The target is phosphoribosylglycinamide formyltransferase.

Target sequence: MSERCRVAVLVSGAGTNLESLLRACKSGSLPADVVLVVSNRRDAVALDIARRWEVRAVAMPLPNFGGDLQARDRAMRDCFRQAGAGLVVCAGYNRILSDEFLDAFPDAVLNVHPSLLPAFAGGMDAVERALALGVKVTGCTVQFLQPGEIDGGPIVLQAAVPVLPGDDADTLRMRIHEQEWQLLPRAVELWCAGRLQRDGRRVSILEAVPLTLGA

Starting binder: GIEEIKEELKFLKKMRDKVEREAQKGNVSPGEKKKLKKIHLALLRAINLLEEELDVEKWEEKEEKEES

In silico complex, binder last:
């Protein structure tokens, strides 16, 4: 309980979920440290956010690995292990992680996705797809990533978000983001506290254990 | 090039959406659902690969313009 949870974050873009995690850690409401941020894109704004928060930020674009996806994933794994990360968080990371990578972090890779999974799984267009199909309720999901699945892993937390008259992709995405900013830090907190128990596809939230043991 | 990759992505995303709709139909047998899931995963992997190729091509064009 006294050790701080060490978290690595994977990002591809703006990094608003990364920033919500950093704020929660700084305020003390989330007893965790983001120790490393990695992006597949040299120009990800999230890398600049990480640097402003004085967190190590590394770009690993695919050309640096000669187009070898596995080699990049192995480099990420090794870098995360060297940083002592116990948890990996995909927060707007737009690439599929290899089964080998996921096997290295069993029950220790979380992803946030802007839909109520299993709806609109895959790709970075879930908000646009929800609008195009005319759904009235969408949301966001935090899931464990598992080998052999793409957005099909066990669900940790979900939040429903209404689709309002006059929404476009930007307004709906922002409403979803507001929920993601609460949901993802909560999922990380639960993981760090040892309160997530996975049994197959089901994840249970365990009650907190009192510090005083009654033996 | 970039336009060819974009056209391929449009096609693959259309097929992904079609496979998803087929999987949601009420009369799909468990065996058909399993087959559709395999096809869906293959489409998602192909889309993901092409999206990264598109990102790389866009970045390379940007750097060539800045160097010239």
């Amino acid at each position: 309980m006294s050790e701080r949870c060490r978290v690595a974050v994977l990002v591809s873009g703006a990094g608003t979920n990364l920033e919500s995690l950093l704020r929660a850690c700084k305020s003390g409401s989330l007893p965790a440290d983001v120790v490393l941020v990695v992006s597949n894109r040299r120009d990800a704004v999230a890398l600049d956010i990480a640097r402003r928060w004085e967190v190590r930020a590394v770009a690993m674009p695919l050309p640096n690995f000669g187009g070898d996806l596995q080699a990049r994933d192995r480099a990420m794994r090794d870098c995360f292990r060297q940083a002592g990360a116990g948890l990996v968080v995909c927060a707007g990371y737009n690439r599929i992680l290899s089964d080998e990578f996921l096997d290295a972090f069993p029950d220790a890779v979380l992803n946030v996705h802007p839909s109520l999974l299993p709806a609109f799984a895959g790709g970075m267009d879930a908000v646009e797809r929800a609008l195009a199909l005319g759904v009235k309720v969408t949301g966001c999901t935090v899931q464990f990533l598992q080998p052999g699945e793409i957005d099909g892993g066990p669900i940790v937390l979900q939040a429903a978000v209404p689709v309002l008259p006059g929404d476009d992709a930007d307004t709906l995405r922002m409403r979803i983001h507001e929920q993601e900013w609460q949901l993802l830090p909560r999922a990380v907190e639960l993981w760090c506290a040892g309160r997530l128990q996975r049994d197959g596809r089901r994840v249970s939230i365990l009650e907190a254990v009192p510090l005083t043991l009654g033996a | 090039g970039i336009e060819e990759i974009k056209e391929e992505l449009k096609f693959l995303k259309k097929m992904r959406d079609k496979v998803e709709r087929e999987a949601q139909k009420g009369n799909v047998s468990p065996g058909e659902k399993k087959k559709l899931k395999k096809i869906h995963l293959a489409l998602l992997r192909a889309i993901n690969l092409l999206e990264e190729e598109l990102d790389v091509e866009k970045w390379e064009e940007k750097e060539e313009k800045e160097e010239s």

All structures and binding effects described here are computed, not measured.

Problem: Suppose the binder's leucine 44 changes to alanine, glutamate 52 to glutamine and valine 56 to threonine. On the target, Leu44 touches Gly122 and Ile150, Glu52 touches Leu62 and pairs with Arg72 and Arg95, and Val56 meets Pro63. What happens to binding?

Solution: Probably little changes, and the starting design remains the running best. Ala44 still reaches Ile150, Thr56 grazes Pro63, and Gln52 keeps its packing while hydrogen-bonding to Arg72. These partial substitutes seem sufficient.

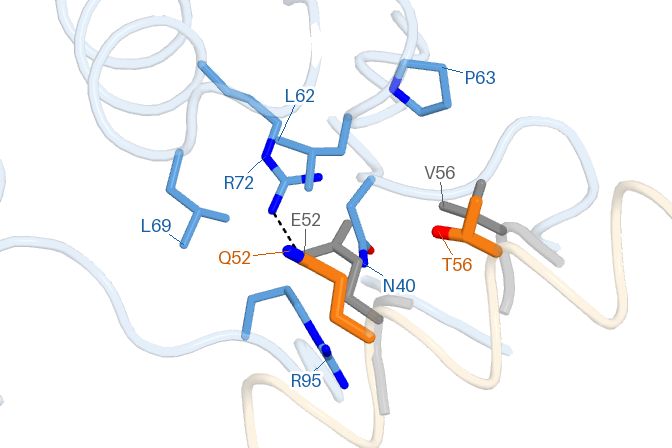
Glutamate 52 to glutamine and valine 56 to threonine near target Pro63, Arg72 and Arg95, with old side chains gray, new ones orange and target residues blue. Only one of the repeated predictions is pictured each time, with dashes for its possible hydrogen bonds; the text counts only contacts that most of the models share.

Problem: Is arginine 16 to asparagine, with leucine 44 to aspartate, glutamate 51 to aspartate and aspartate 55 to tyrosine, beneficial, detrimental or neutral? Arg16 pairs with target Asp125, Leu44 covers Gly122 and Ile150, Glu51 pairs with Arg95, and Asp55 makes only glancing contact.

Solution: Strongly detrimental in the prediction, with no reliable complex. Losing a salt bridge and putting charge against nonpolar Ile150 may both contribute.

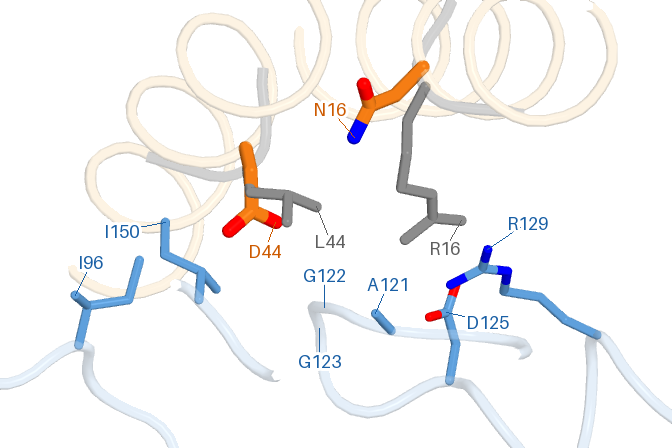
Leucine 44 to aspartate and arginine 16 to asparagine, overlaid on the earlier pose near target Asp125 and Ile150.

Problem: Do glutamate 7 to alanine and glutamate 20 to glutamine leave binding better or worse? Glu7 has no steady partner, while Glu20 forms a salt bridge with target Arg129.

Solution: Neither; predicted binding is about equal. Ala7 stays clear of the target and Gln20 hydrogen-bonds to Arg129, so the charge there appears dispensable.

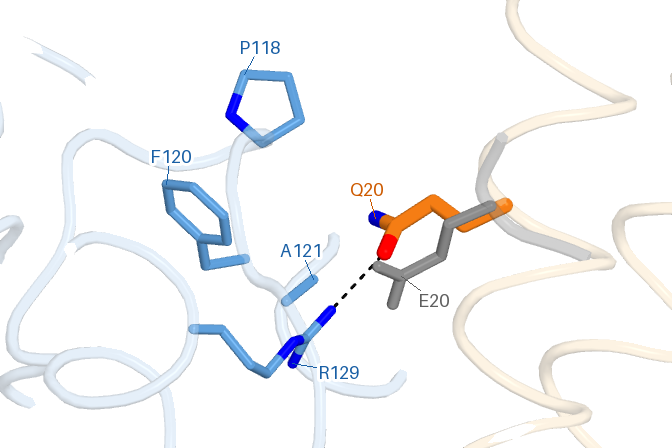
Glutamate 20 to glutamine beside target Ala121 and Arg129.

Problem: Do leucine 44 to histidine and asparagine 48 to aspartate compromise recognition? Leu44 rests on the target's Gly122 and Ile150, and Asn48 hydrogen-bonds to the backbone of its Asn94 and Ile96.

Solution: Yes, modelled recognition suffers. His44 bonds to the Ala121 backbone, but it and binder Arg45 lose Ile150. Asp48 gains a salt bridge with Arg95 and drops the Asn94 bond. The new polar contacts probably fail to repay the lost nonpolar packing.

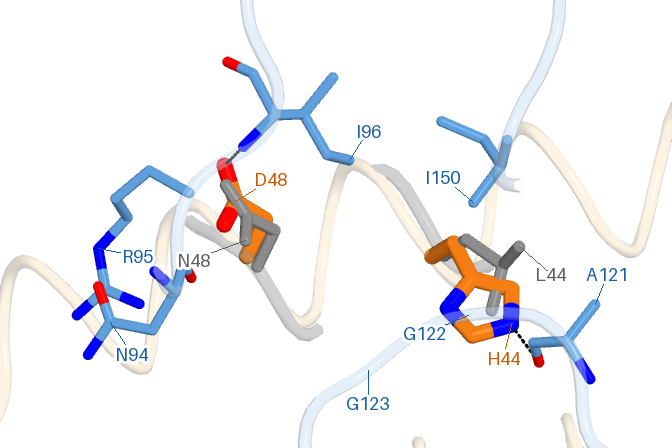
Asparagine 48 to aspartate and leucine 44 to histidine near target Arg95, Ala121 and Ile150.

Problem: Is complex formation favoured or disfavoured by lysine 13 to isoleucine with glutamate 20 to glutamine? Lys13 only brushes target Asp125, and Glu20 pairs with Arg129.

Solution: It is predicted to be favoured, and this mutant becomes the running best. Gln20 again hydrogen-bonds to Arg129. Its earlier neutral showing points toward Ile13, but that residue has no steady target contact, so the gain is unexplained.

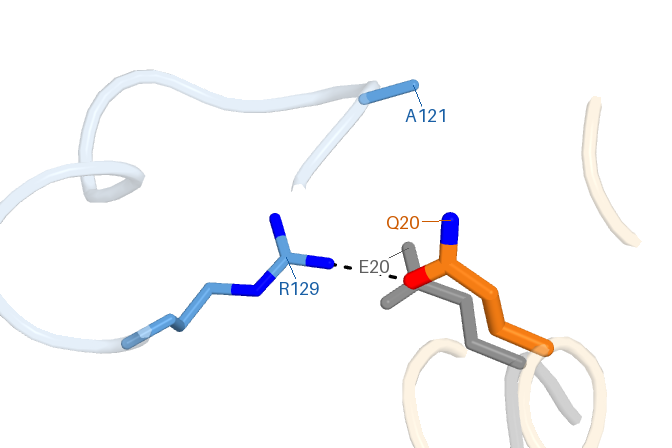
Glutamate 20 to glutamine near target Ala121 and Arg129.

Problem: With leucine 44 to serine, glutamate 51 to serine and glutamate 52 to leucine, would the binder hold on more firmly? On the target, Leu44 touches Gly122 and Ile150, Glu51 pairs with Arg95, and Glu52 pairs with Arg72 while touching Leu62 and Arg95.

Solution: No, far less firmly by prediction, with no convincing pose. Serine offers Ile150 little nonpolar surface, and leucine cannot hydrogen-bond to Arg72 as glutamate or glutamine can. Either could matter.

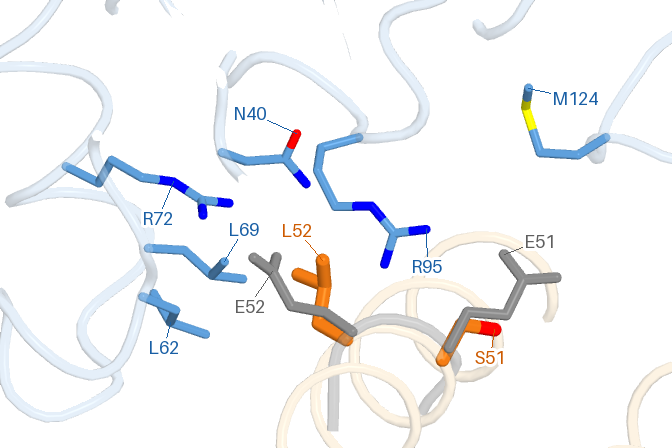
Glutamate 52 to leucine and glutamate 51 to serine, overlaid on the earlier pose near target Arg72 and Arg95.

Problem: Suppose asparagine 48 changes to serine, glutamate 53 to leucine and tryptophan 59 to tyrosine. Asn48 bonds to the target backbone from Asn94 to Ile96, Glu53 has no steady partner, and Trp59 lies against Asp43. What happens to binding?

Solution: It likely improves, and all three mutations enter the running best. Ser48 keeps a backbone bond to target Arg95 and packs against Ile96, Tyr59 covers Arg42 and Asp43, and Leu53 makes no lasting contact. Binder Arg45 now pairs with target Asp99, and binder Leu49 reaches target Leu69. Smaller side chains may let the second helix settle better.

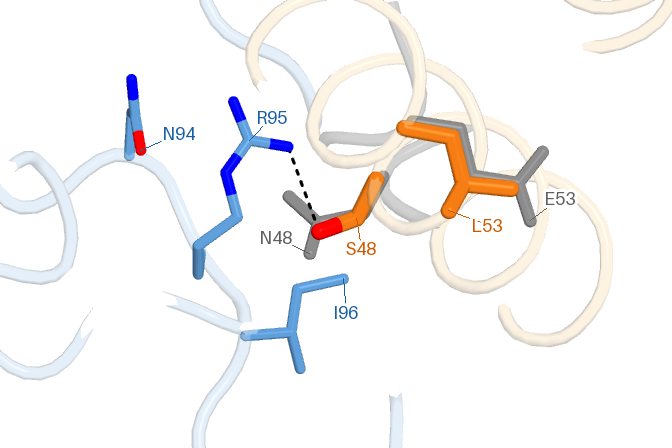
Asparagine 48 to serine and glutamate 53 to leucine, with target Asn94, Arg95 and Ile96.

Problem: Which label fits leucine 41 to phenylalanine, glutamate 51 to glutamine and tyrosine 59 to phenylalanine: beneficial, detrimental or neutral? On the target, Leu41 touches Ile150, Glu51 pairs with Arg95, and Tyr59 covers Arg42 and Asp43.

Solution: Detrimental, as modelled. Phe59 keeps both contacts and Phe41 adds Glu149, but Gln51 merely grazes Met124, and binder Arg45 loses Asp99 and Ile150. The bulkier ring at 41 may displace Arg45.

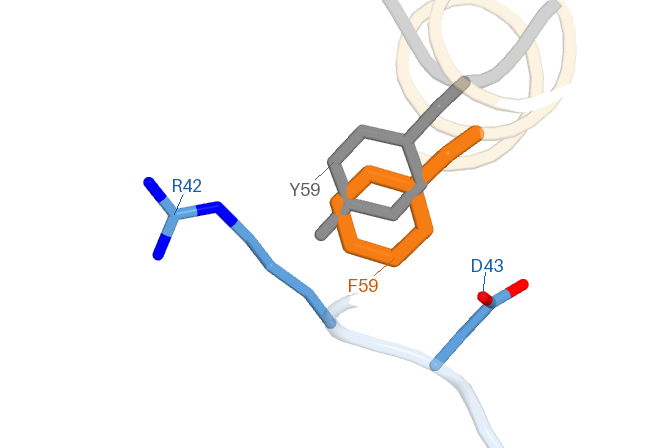
Tyrosine 59 to phenylalanine against target Arg42 and Asp43.

Problem: Is binding better or worse after isoleucine 13 to leucine, glutamate 52 to lysine and aspartate 55 to glutamate? Ile13 and Asp55 only skim the target, while Glu52 pairs with its Arg72 and touches Leu62 and Arg95.

Solution: Predicted binding is much worse, and no dependable pose emerges. The likeliest cause is Lys52, which would bring positive charge between two target arginines.

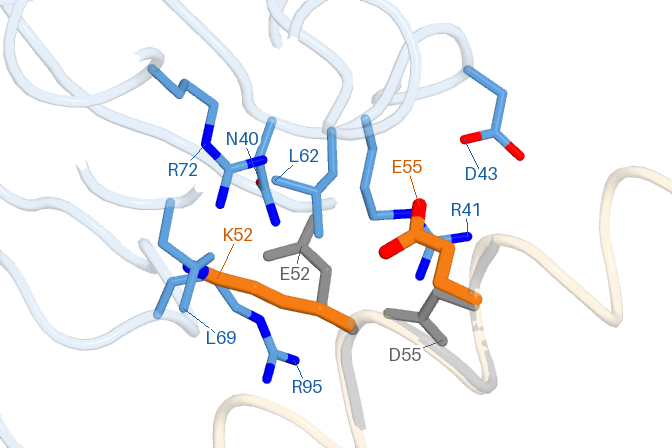
Glutamate 52 to lysine and aspartate 55 to glutamate, overlaid on the earlier pose near target Arg72 and Arg95.

Problem: Do leucine 41 to glycine and glutamate 52 to tyrosine compromise recognition? Leu41 leans on target Ile150, and Glu52 sits among Leu62, Arg72 and Arg95.

Solution: Yes, severely: the prediction finds no trustworthy complex. Glycine removes the side chain covering Ile150 and may loosen the helix, while tyrosine gives up the salt bridge and may crowd its site.

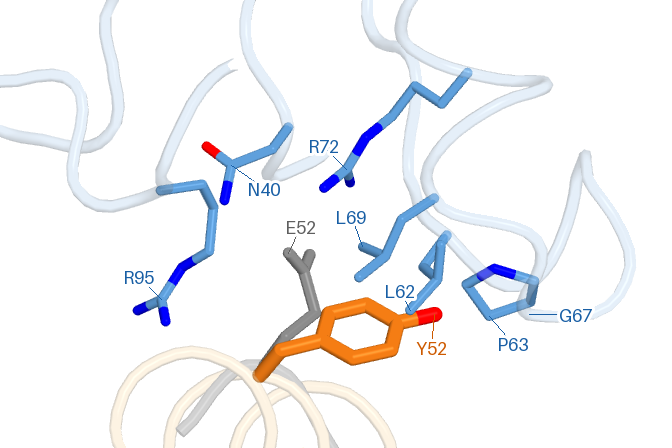
Glutamate 52 to tyrosine, overlaid on the earlier pose near target Leu62, Arg72 and Arg95.

Problem: Is the complex favoured or disfavoured by isoleucine 13 to methionine, aspartate 17 to glutamate, arginine 45 to leucine and glutamate 51 to serine? Ile13 and Asp17 hardly reach the target. Arg45 touches its Ile96 and Ile150 and pairs with Asp99, while Glu51 pairs with Arg95.

Solution: It is predicted to be heavily disfavoured, with no credible pose. Leu45 and Ser51 cannot form those salt bridges, a plausible cause, though no mutation is tested alone.

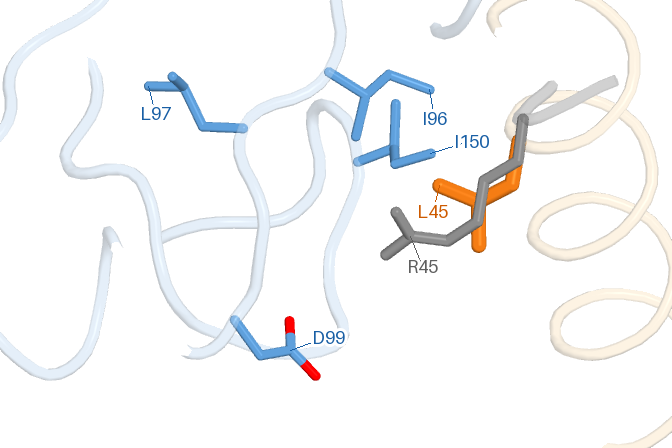
Arginine 45 to leucine near target Ile96, Asp99 and Ile150.

Problem: Would leucine 41 to isoleucine, leucine 49 to tyrosine and glutamate 51 to glycine give a firmer hold? On the target, Leu41 touches Ile150, Leu49 touches Leu69, and Glu51 pairs with Arg95.

Solution: Yes, the computed hold is firmer, making this mutant the running best. Ile41 keeps Ile150, Tyr49 spans target Leu62 and Leu69, and Gly51 bonds to Arg95 through its backbone. Binder Ser48 shifts its hydrogen bond from Arg95 to the Ile96 backbone. Broader nonpolar packing may be the gain, and the Glu51 salt bridge is evidently not essential.

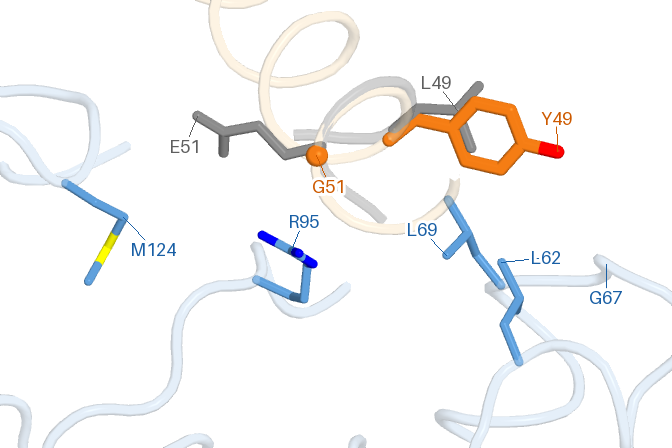
Leucine 49 to tyrosine and glutamate 51 to glycine near target Leu62, Leu69 and Arg95.

Problem: Suppose isoleucine 41 changes to leucine, aspartate 55 to proline and glutamate 60 to aspartate. Ile41 meets target Ile150, Asp55 now pairs with Arg95, and Glu60 grazes Pro63. What happens to binding?

Solution: It probably weakens drastically, as no reliable pose remains. Leucine served at 41 before, so suspicion falls on Pro55, which removes a salt bridge and would disrupt the helix.

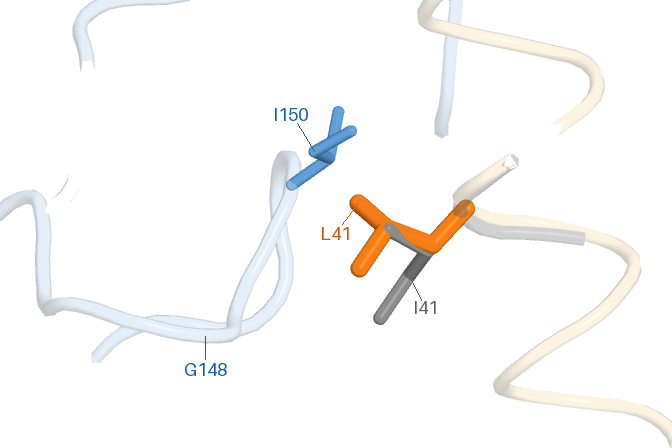
Isoleucine 41 to leucine beside target Gly148 and Ile150.

Problem: Are glutamine 20 to alanine, lysine 37 to glutamine and serine 48 to tyrosine together beneficial, detrimental or neutral? On the target, Gln20 hydrogen-bonds to Ala121 and Arg129, Lys37 pairs with Glu149, and Ser48 bonds to the Ile96 backbone.

Solution: Detrimental, the prediction says. Ala20 and Gln37 lose their partners. Tyr48 packs widely, including against target Gly123 and Met124, but binder Arg45 loses Asp99 and binder Glu52 loses a bond to target Asn40. The ring may prop the helix away from these partners.

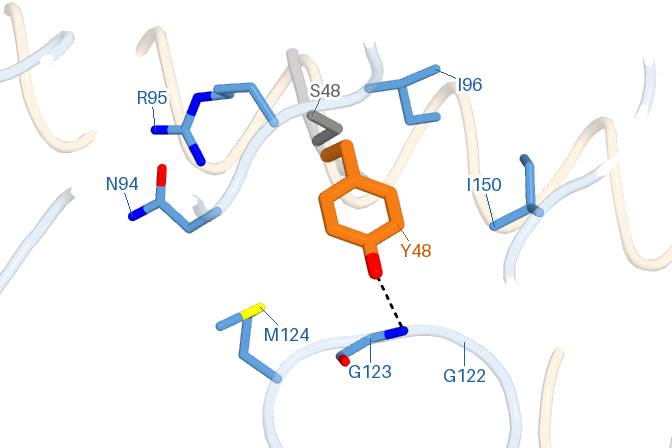
Serine 48 to tyrosine among target Arg95, Ile96, Gly123 and Met124.

Problem: Do glutamate 7 to alanine, histidine 40 to leucine, leucine 43 to isoleucine and lysine 62 to arginine leave binding better or worse? None of the old residues touches the target steadily.

Solution: Better, by prediction, and all four are kept. Only Arg62 engages the target, forming a salt bridge with Asp43. That may explain the gain, though the others could help indirectly.

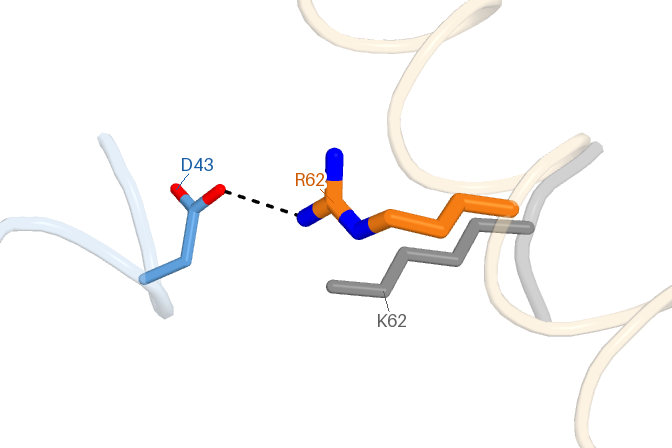
Lysine 62 to arginine beside target Asp43.

This last mutant is the overall best, with a confidently modelled interface and far better predicted binding than the start.

Final binder: GIEEIKAELKFLIKMRDKVQREAQKGNVSPGEKKKLKKILIAILRAISYLGELLDVEKYEEREEKEES

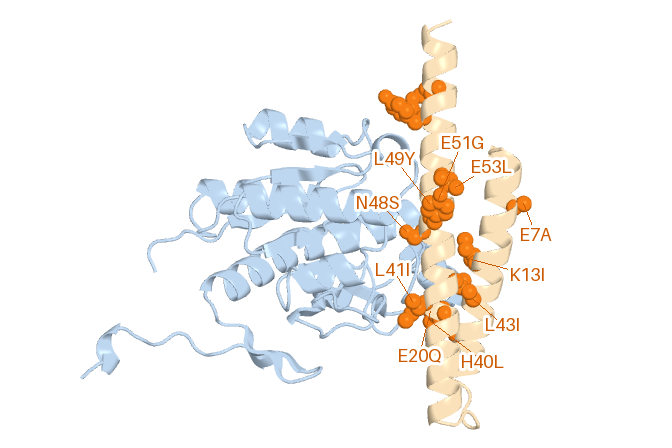
The final complex, with the target pale blue, the binder pale orange and side chains that differ from the start as orange spheres.

The predictions favour an interface carried mainly by the binder's second helix. It wants aliphatic side chains at 41 and 44 against target Ile150, a small polar residue at 48 beside Ile96, and tyrosine at 49 over Leu62 and Leu69. Glycine suits 51, while 52 needs glutamate or glutamine facing Arg72 and Arg95. Binder Arg16, Lys37, Arg45 and Arg62 complement target Asp125, Glu149, Asp99 and Asp43, respectively. Binder Gln20 and Asp55 meet target Arg129 and Arg95, and Val56 and Tyr59 add packing.

Although mutations were always tested in groups, the predictions argue against polar residues at 44, rings at 41 or 48, glycine at 41, leucine at 45, lysine, leucine or tyrosine at 52, and proline within the helix.